How does a small protein grip a surface made largely of helices, where flat patches of alanine and glycine lie among leucines, aromatic rings and a few charges? That was the problem posed by this site on a bacterial YtoQ family protein. Every structure and binding change here came from computation, with nothing measured.

The target sequence was: MSDEKRVRDDLIIYAAGEIHSDWRDQLRGHLEELGIDIHVVGPQEVHDRSDSVGEDILGEQPAPVYRDLMGARVNTLRTRVLMQRADVCVAYFGPKYKQWNTALDAGAAIASGVPLILVRSEENVHALKELDALASLTVETLEQAAQAVAYIFE

The starting binder, our first template, was: GKPELLFEDILPGNVIMAKIRNGDYVYIIFIMDNGVLFFKFDEDGELLEALVVPLPKPLTPEEKRELLDEIMENGDIDKFLDELENQ

Predicted complex (target, then binder):
């Protein structure tokens, strides 16, 4: 890693949103094009890893329900730690897929005082209008979100 | 039918976070000291509405629990939320 001058060495975006598309890679790509070295973190995107993590750490469980509970505990711990360390949350309310995990993480950012950038597609403008009042910034595209983040941490 | 609690967590600051299914809708609700944040979805996960209901004075942790209990006992979450907003 090159030695770059910046406010902190471990800048973190928590990227809240669905885990079915490559939107976080698109966000990373935009940030890379802008020359910003920021860690993009979020929920566990690999289903098998998320399902197995309880047993991977605590050992074999006597039944699937206990494996699922332990996995949920570890994943909840992951989310809590990452959100508390985030410098900014980018919540992507895109045009497809279920949005309740996005809302869960966006609400957690608001409740925890983590600055929130909402990225909302045209389809979600009406539904999210009141949330604009709680967000630090609302944008329409991932590129705009990346530009805002890059400026903040220049 | 009756609301079904799908998930609950307690966030820093004693914020109650709950995911609730009621009929054809899913709600994600954050009960904070000074307000309630709601998200409403259809069963396909499409966001229908997000609402912020400010409260006139901070809720205690017990009052937050009581509020969630009232939501869970109400067969019509939308009506309950409207009443809360208009208090």
């Amino acid at each position: 890693m090159s030695d770059e001058k910046r406010v902190r060495d471990d800048l973190i975006i928590y990227a809240a949103g669905e885990i079915h598309s490559d939107w976080r890679d698109q966000l990373r790509g935009h940030l890379e094009e802008l020359g910003i070295d920021i860690h993009v973190v979020g929920p566990q995107e690999v289903h098998d890893r998320s399902d197995s993590v309880g047993e991977d750490i605590l050992g074999e469980q006597p039944a699937p329900v206990y494996r699922d509970l332990m996995g949920a505990r570890v994943n909840t711990l992951r989310t809590r730690v990452l959100m508390q360390r985030a410098d900014v949350c980018v919540a992507y309310f895109g045009p497809k897929y279920k949005q309740w995990n996005t809302a869960l993480d966006a609400g957690a950012a608001i409740a925890s005082g983590v600055p929130l950038i909402l990225v909302r597609s045209e389809e979600n403008v009406h539904a999210l209008k009141e949330l604009d009042a709680l967000a630090s910034l609302t944008v329409e595209t991932l590129e705009q979100a990346a530009q805002a983040v890059a400026y903040i941490f220049e | 039918g009756k609301p079904e609690l799908l998930f609950e967590d307690i966030l820093p600051g004693n914020v109650i976070m709950a995911k609730i299914r009621n009929g054809d809708y899913v709600y994600i609700i954050f009960i904070m000291d000074n307000g309630v944040l709601f998200f409403k979805f259809d069963e396909d996960g499409e966001l229908l509405e997000a609402l912020v209901v400010p409260l006139p004075k901070p809720l205690t942790p017990e009052e937050k629990r009581e509020l969630l209990d009232e939501i869970m006992e109400n067969g019509d979450i939308d009506k309950f939320l409207d009443e809360l907003e208009n208090q």

Each round mutated the template, meaning the best design so far. The first combined F30->L, F39->L and D42->G. The binder's strand residue F30 had rested on target L104 and G107, and F39 on A103 and L131, while loop residue D42 grazed W100. Set against the template, the variant was predicted to be far inferior. It could not be placed reliably on the target. Perhaps leucines could not fill the space of two rings, though no mutation was tested alone.

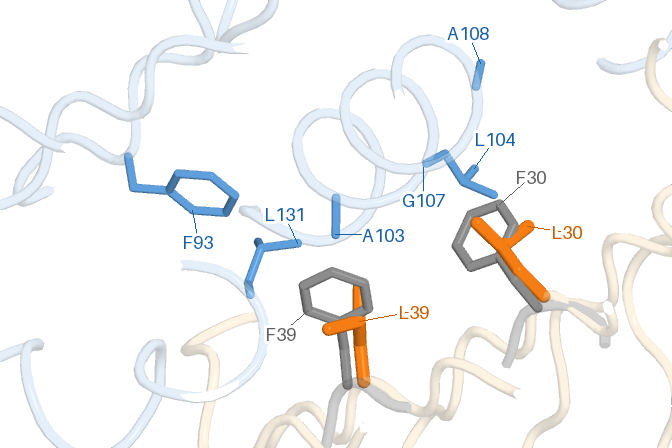
F30->L and F39->L are shown near target A103, L104, G107 and L131, with old side chains gray, new ones orange and target residues blue. The close-ups each come from a single predicted structure, whose polar contacts are dashed; the text follows the consensus of the predictions, so the two can differ.

Round two brought the strand mutations L11->T, L48->R and V52->H. L11 had lain against target A108, L48 had brushed A127, and V52 had touched L134 and made a backbone hydrogen bond to E130. The prediction was that they weakened binding. H52 kept valine's contacts and R48 still brushed A127, but T11 left A108, so lost nonpolar packing may have contributed.

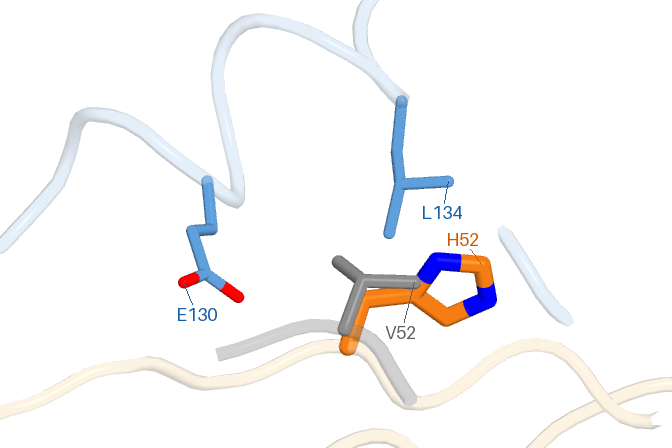
V52->H is shown with target E130 and L134.

Round three tried V15->M, F30->S and G45->Q. V15 had touched target A111, F30 had covered L104 and G107, and G45 had shared a backbone hydrogen bond with Q99. With these mutations, computed affinity fell steeply. No trustworthy complex emerged. As in round one, the ring at 30 was gone, making it a suspect.

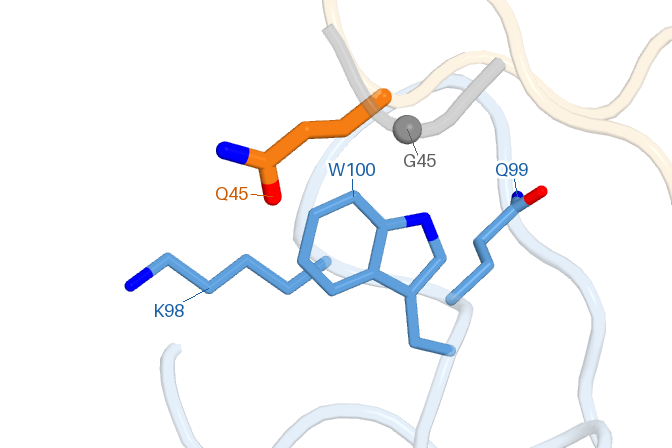
G45->Q is shown with target K98, Q99 and W100.

Round four tested K19->Q, at a second-strand lysine that leaned on target W100. The variant was expected to bind about equally, and was set aside. Glutamine only skimmed W100 and L104, suggesting that lysine's charge and packing added little.

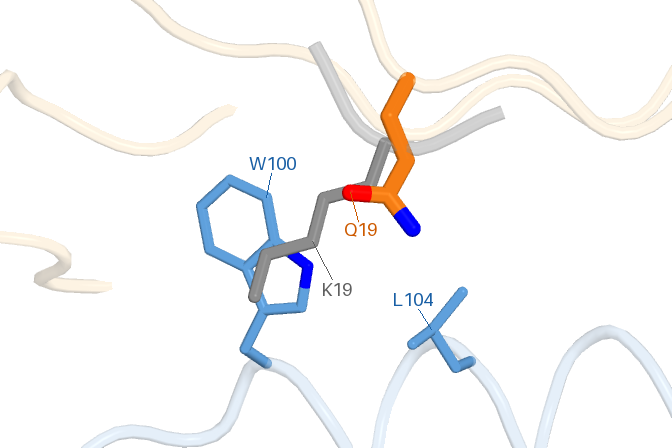
K19->Q is shown beside target W100 and L104.

Round five made G35->P, at a loop glycine with no lasting target contact. Compared with the template, its predicted binding was far superior, and it became the new template. Proline just reached target L134, too little to explain the gain. Its ring restricts the backbone, so it may have held the loop in a shape suited to binding.

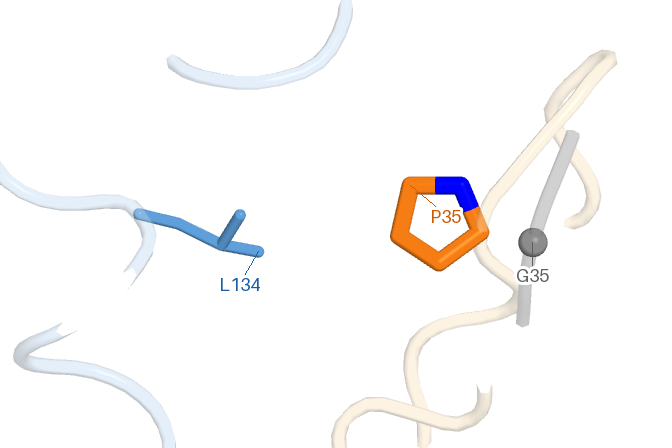
G35->P is shown near target L134.

Round six paired I10->V with L47->K. I10's backbone had hydrogen-bonded to target R80, and loop residue L47 had nestled among F93, A127 and L128. By the model's estimate, binding was essentially unchanged, and the template stayed. V10 kept the backbone bond. K47 let go of the target and G45 lost its bond to Q99, but binder L48 moved onto F93 and L128, possibly compensating.

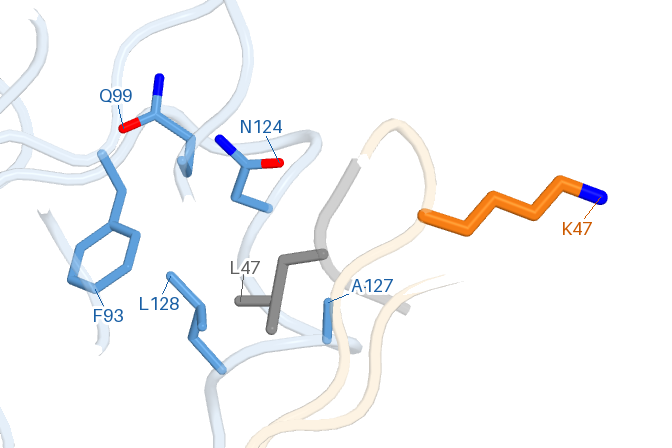
L47->K is shown with target F93, A127 and L128.

Round seven introduced E43->I and L48->P. E43 had lightly touched target K98 and W100, and L48 had grazed A127. Modelled affinity held steady, and neither was kept. P48 settled against F93, Q99 and L128 while binder L47 lost its contacts, which looked like one nonpolar group replacing another.

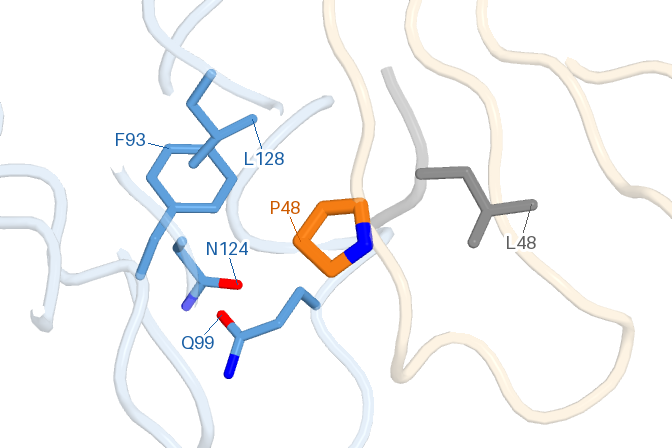
L48->P is shown with target F93, Q99 and L128.

Round eight, V26->G, removed a third-strand side chain that had rested on target W100. The variant was predicted to bind about as well, and the template remained. Glycine scarcely reached W100, but binder I28 and F41 also bordered that ring and may have sufficed.

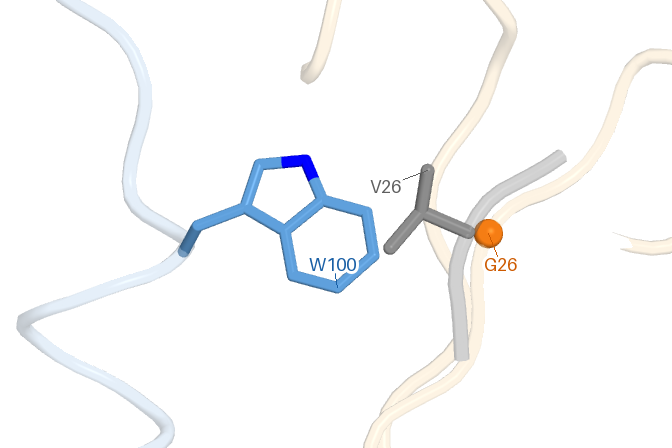
V26->G is shown beside target W100.

Round nine combined V15->T, V26->G and L51->R. The valines had contacted target A111 and W100 respectively, and L51 had brushed E130. Against the template, computed binding was superior, and all three were carried forward. T15 stayed on A111, G26 and R51 made only glancing contacts, and binder P12 gained target S112. Since V26->G alone had been neutral, the other two were likelier contributors, although R51 formed no salt bridge with E130.

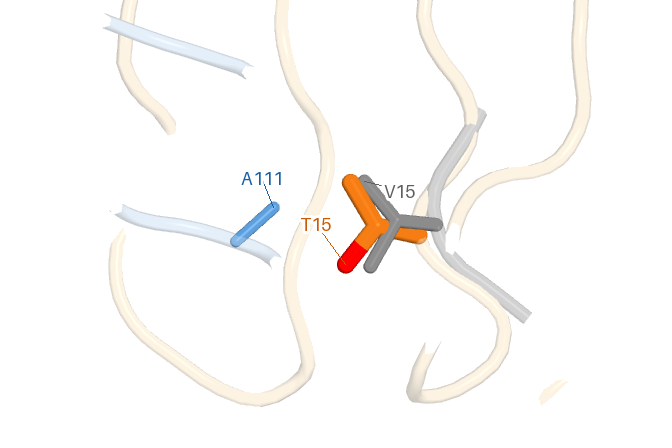
V15->T is shown beside target A111.

Round ten joined K19->Q to M32->F. K19 had leaned on target W100, and loop residue M32 on I110 and A111. The model's verdict was that the pair strengthened binding, and both entered the template. Q19 now hydrogen-bonded to W100 and lay against it and L104, while F32 kept methionine's partners. Glutamine's earlier neutrality pointed toward the ring, a plausible fit for this nonpolar patch, but the hydrogen bond was new, so either could have helped.

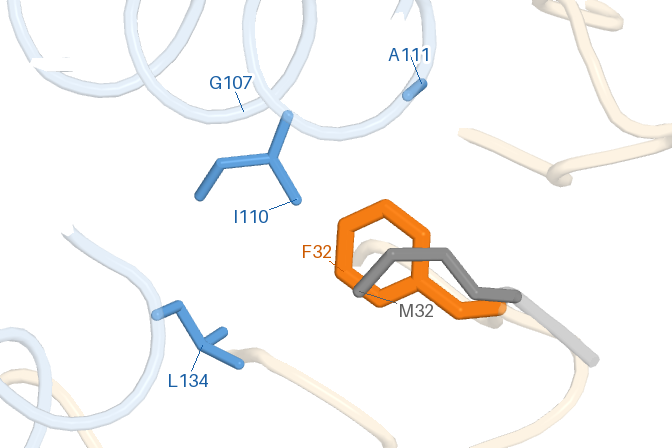
M32->F is shown with target G107, I110, A111 and L134.

Round eleven tried T15->R and L47->K. T15 had sat on target A111, and L47 among F93, A127 and L128. Modified this way, the binder's predicted affinity fell sharply. R15 hydrogen-bonded to A111's backbone, but binder L11 and P12 lost A108 and S112. L48 again covered for a disengaged K47, as in round six, so I suspected that the bulky arginine displaced the first strand.

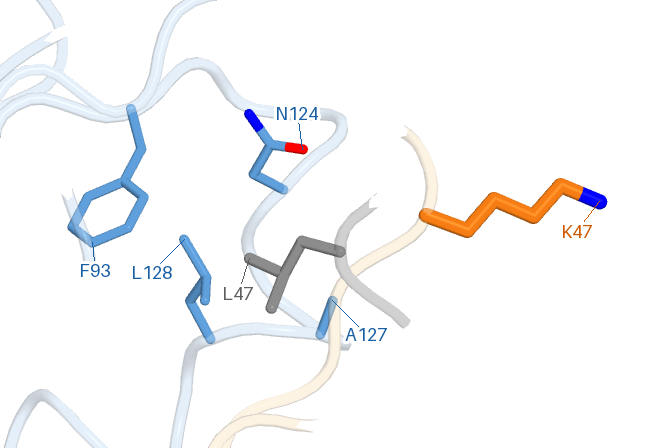
L47->K is shown with target F93, N124, A127 and L128.

Round twelve made P12->Q and I28->P. P12 had touched target R80 and S112, and I28 had contacted W100 and L104. The variant was expected to bind worse. Q12 retained only S112, while P28 kept both partners. Losing R80 may have mattered, as may putting proline, which lacks a backbone hydrogen-bond donor, within a strand.

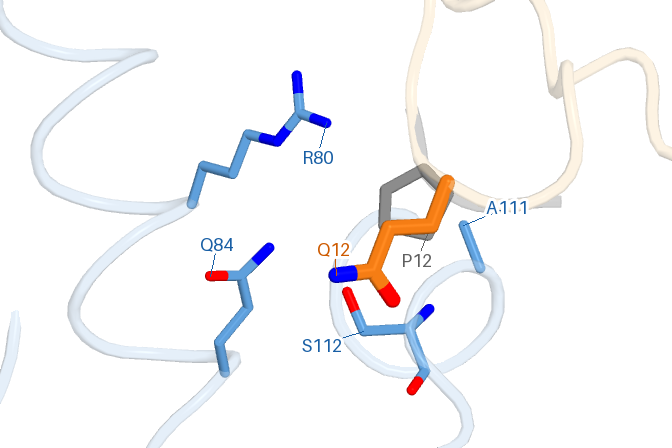
P12->Q is shown with target R80, Q84, A111 and S112.

Round thirteen introduced P12->Y, Q19->Y and L47->F. P12 had met target R80 and S112, Q19 had hydrogen-bonded to W100 and touched L104, and L47 had lain among F93, A127 and L128. Beside the template, modelled binding was inferior. F47 kept its partners and added Q99, Y12 exchanged R80 for A111, and Y19 lost both the hydrogen bond and L104. Those losses perhaps outweighed the added aromatic surface.

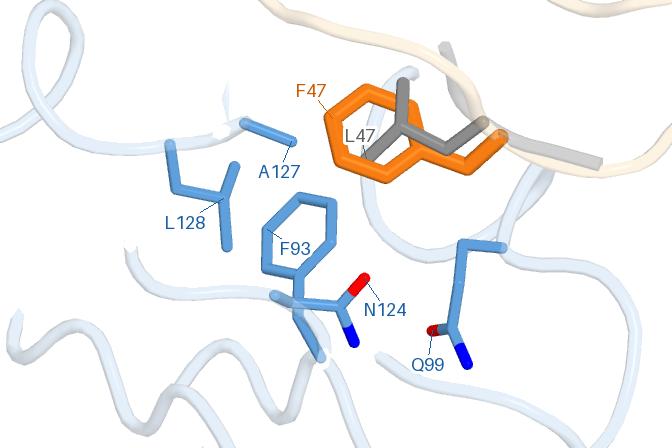
L47->F is shown with target F93, Q99, A127 and L128.

Round fourteen combined T15->I, Q19->M and K79->E. T15 had touched target A111, Q19 had engaged W100 and L104, and helical K79 had no stable contact. The prediction was that these weakened binding. I15 and M19 preserved their packing and E79 stayed clear, but the bond to W100 vanished, and binder L11 and P12 again lost A108 and S112. Either loss could have been responsible.

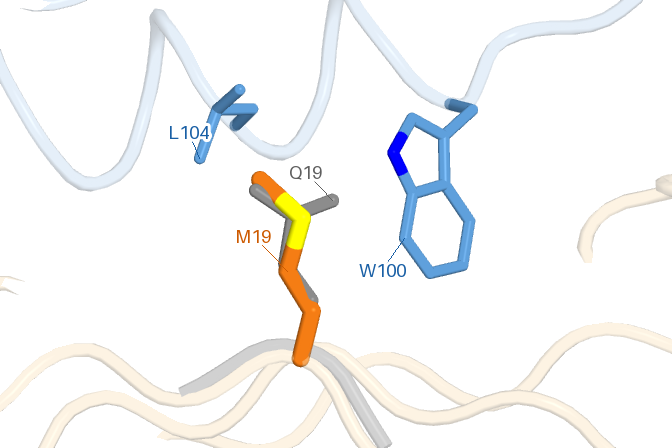
Q19->M is shown beside target W100 and L104.

Round fifteen brought D9->E, D44->G and G45->I. D9 had rested on target T76, D44 had made a backbone hydrogen bond to K98, and G45 had skimmed K98 and Q99. Through these mutations, computed affinity held steady, and the template stood. E9 stayed on T76, and G44 lost the bond, possibly offset by I45 settling against K98 and W100.

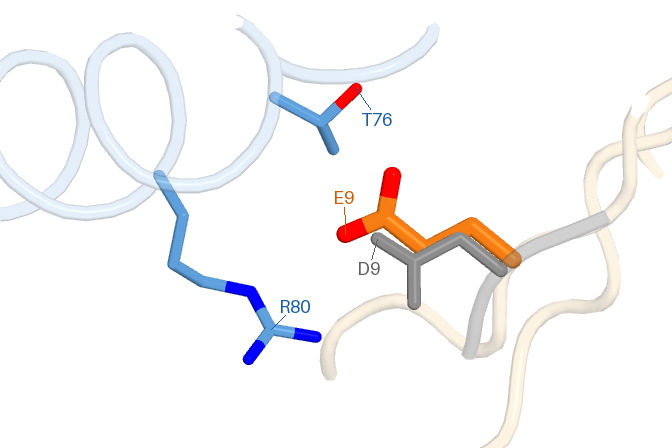
D9->E is shown with target T76 and R80.

The best design overall came from round ten. It carried V15->T, K19->Q, V26->G, M32->F, G35->P and L51->R, and was predicted to bind far better than the start.

Its sequence was: GKPELLFEDILPGNTIMAQIRNGDYGYIIFIFDNPVLFFKFDEDGELLEARVVPLPKPLTPEEKRELLDEIMENGDIDKFLDELENQ

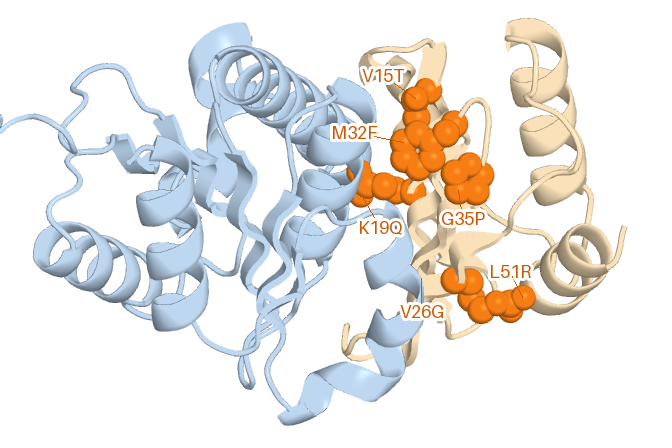
The final complex is shown with the target pale blue, the binder pale orange and side chains differing from the start as orange spheres.

So what did this target want? The predictions favored a nonpolar sheet face, with binder L11, M17, I28, F30, L37, F39 and F41 covering the target from W100 to A111 and around L131. Backbone hydrogen bonds from binder I10, A50 and V52 to target R80, A127 and E130 fastened its edges, and a nonpolar residue at binder 47 or 48 covered target F93 and L128.

On the binder, the clearest preference was proline in the loop at 35. With less certainty, because they arrived in combinations, the predictions favored a small threonine at 15, a hydrogen-bonding glutamine at 19 and a ring at 32, while 26 and the loop from 43 to 45 could tolerate change. With the same caution, they argued against shrinking F30 or F39, making L11 polar, replacing P12, enlarging position 15 or putting proline at 28.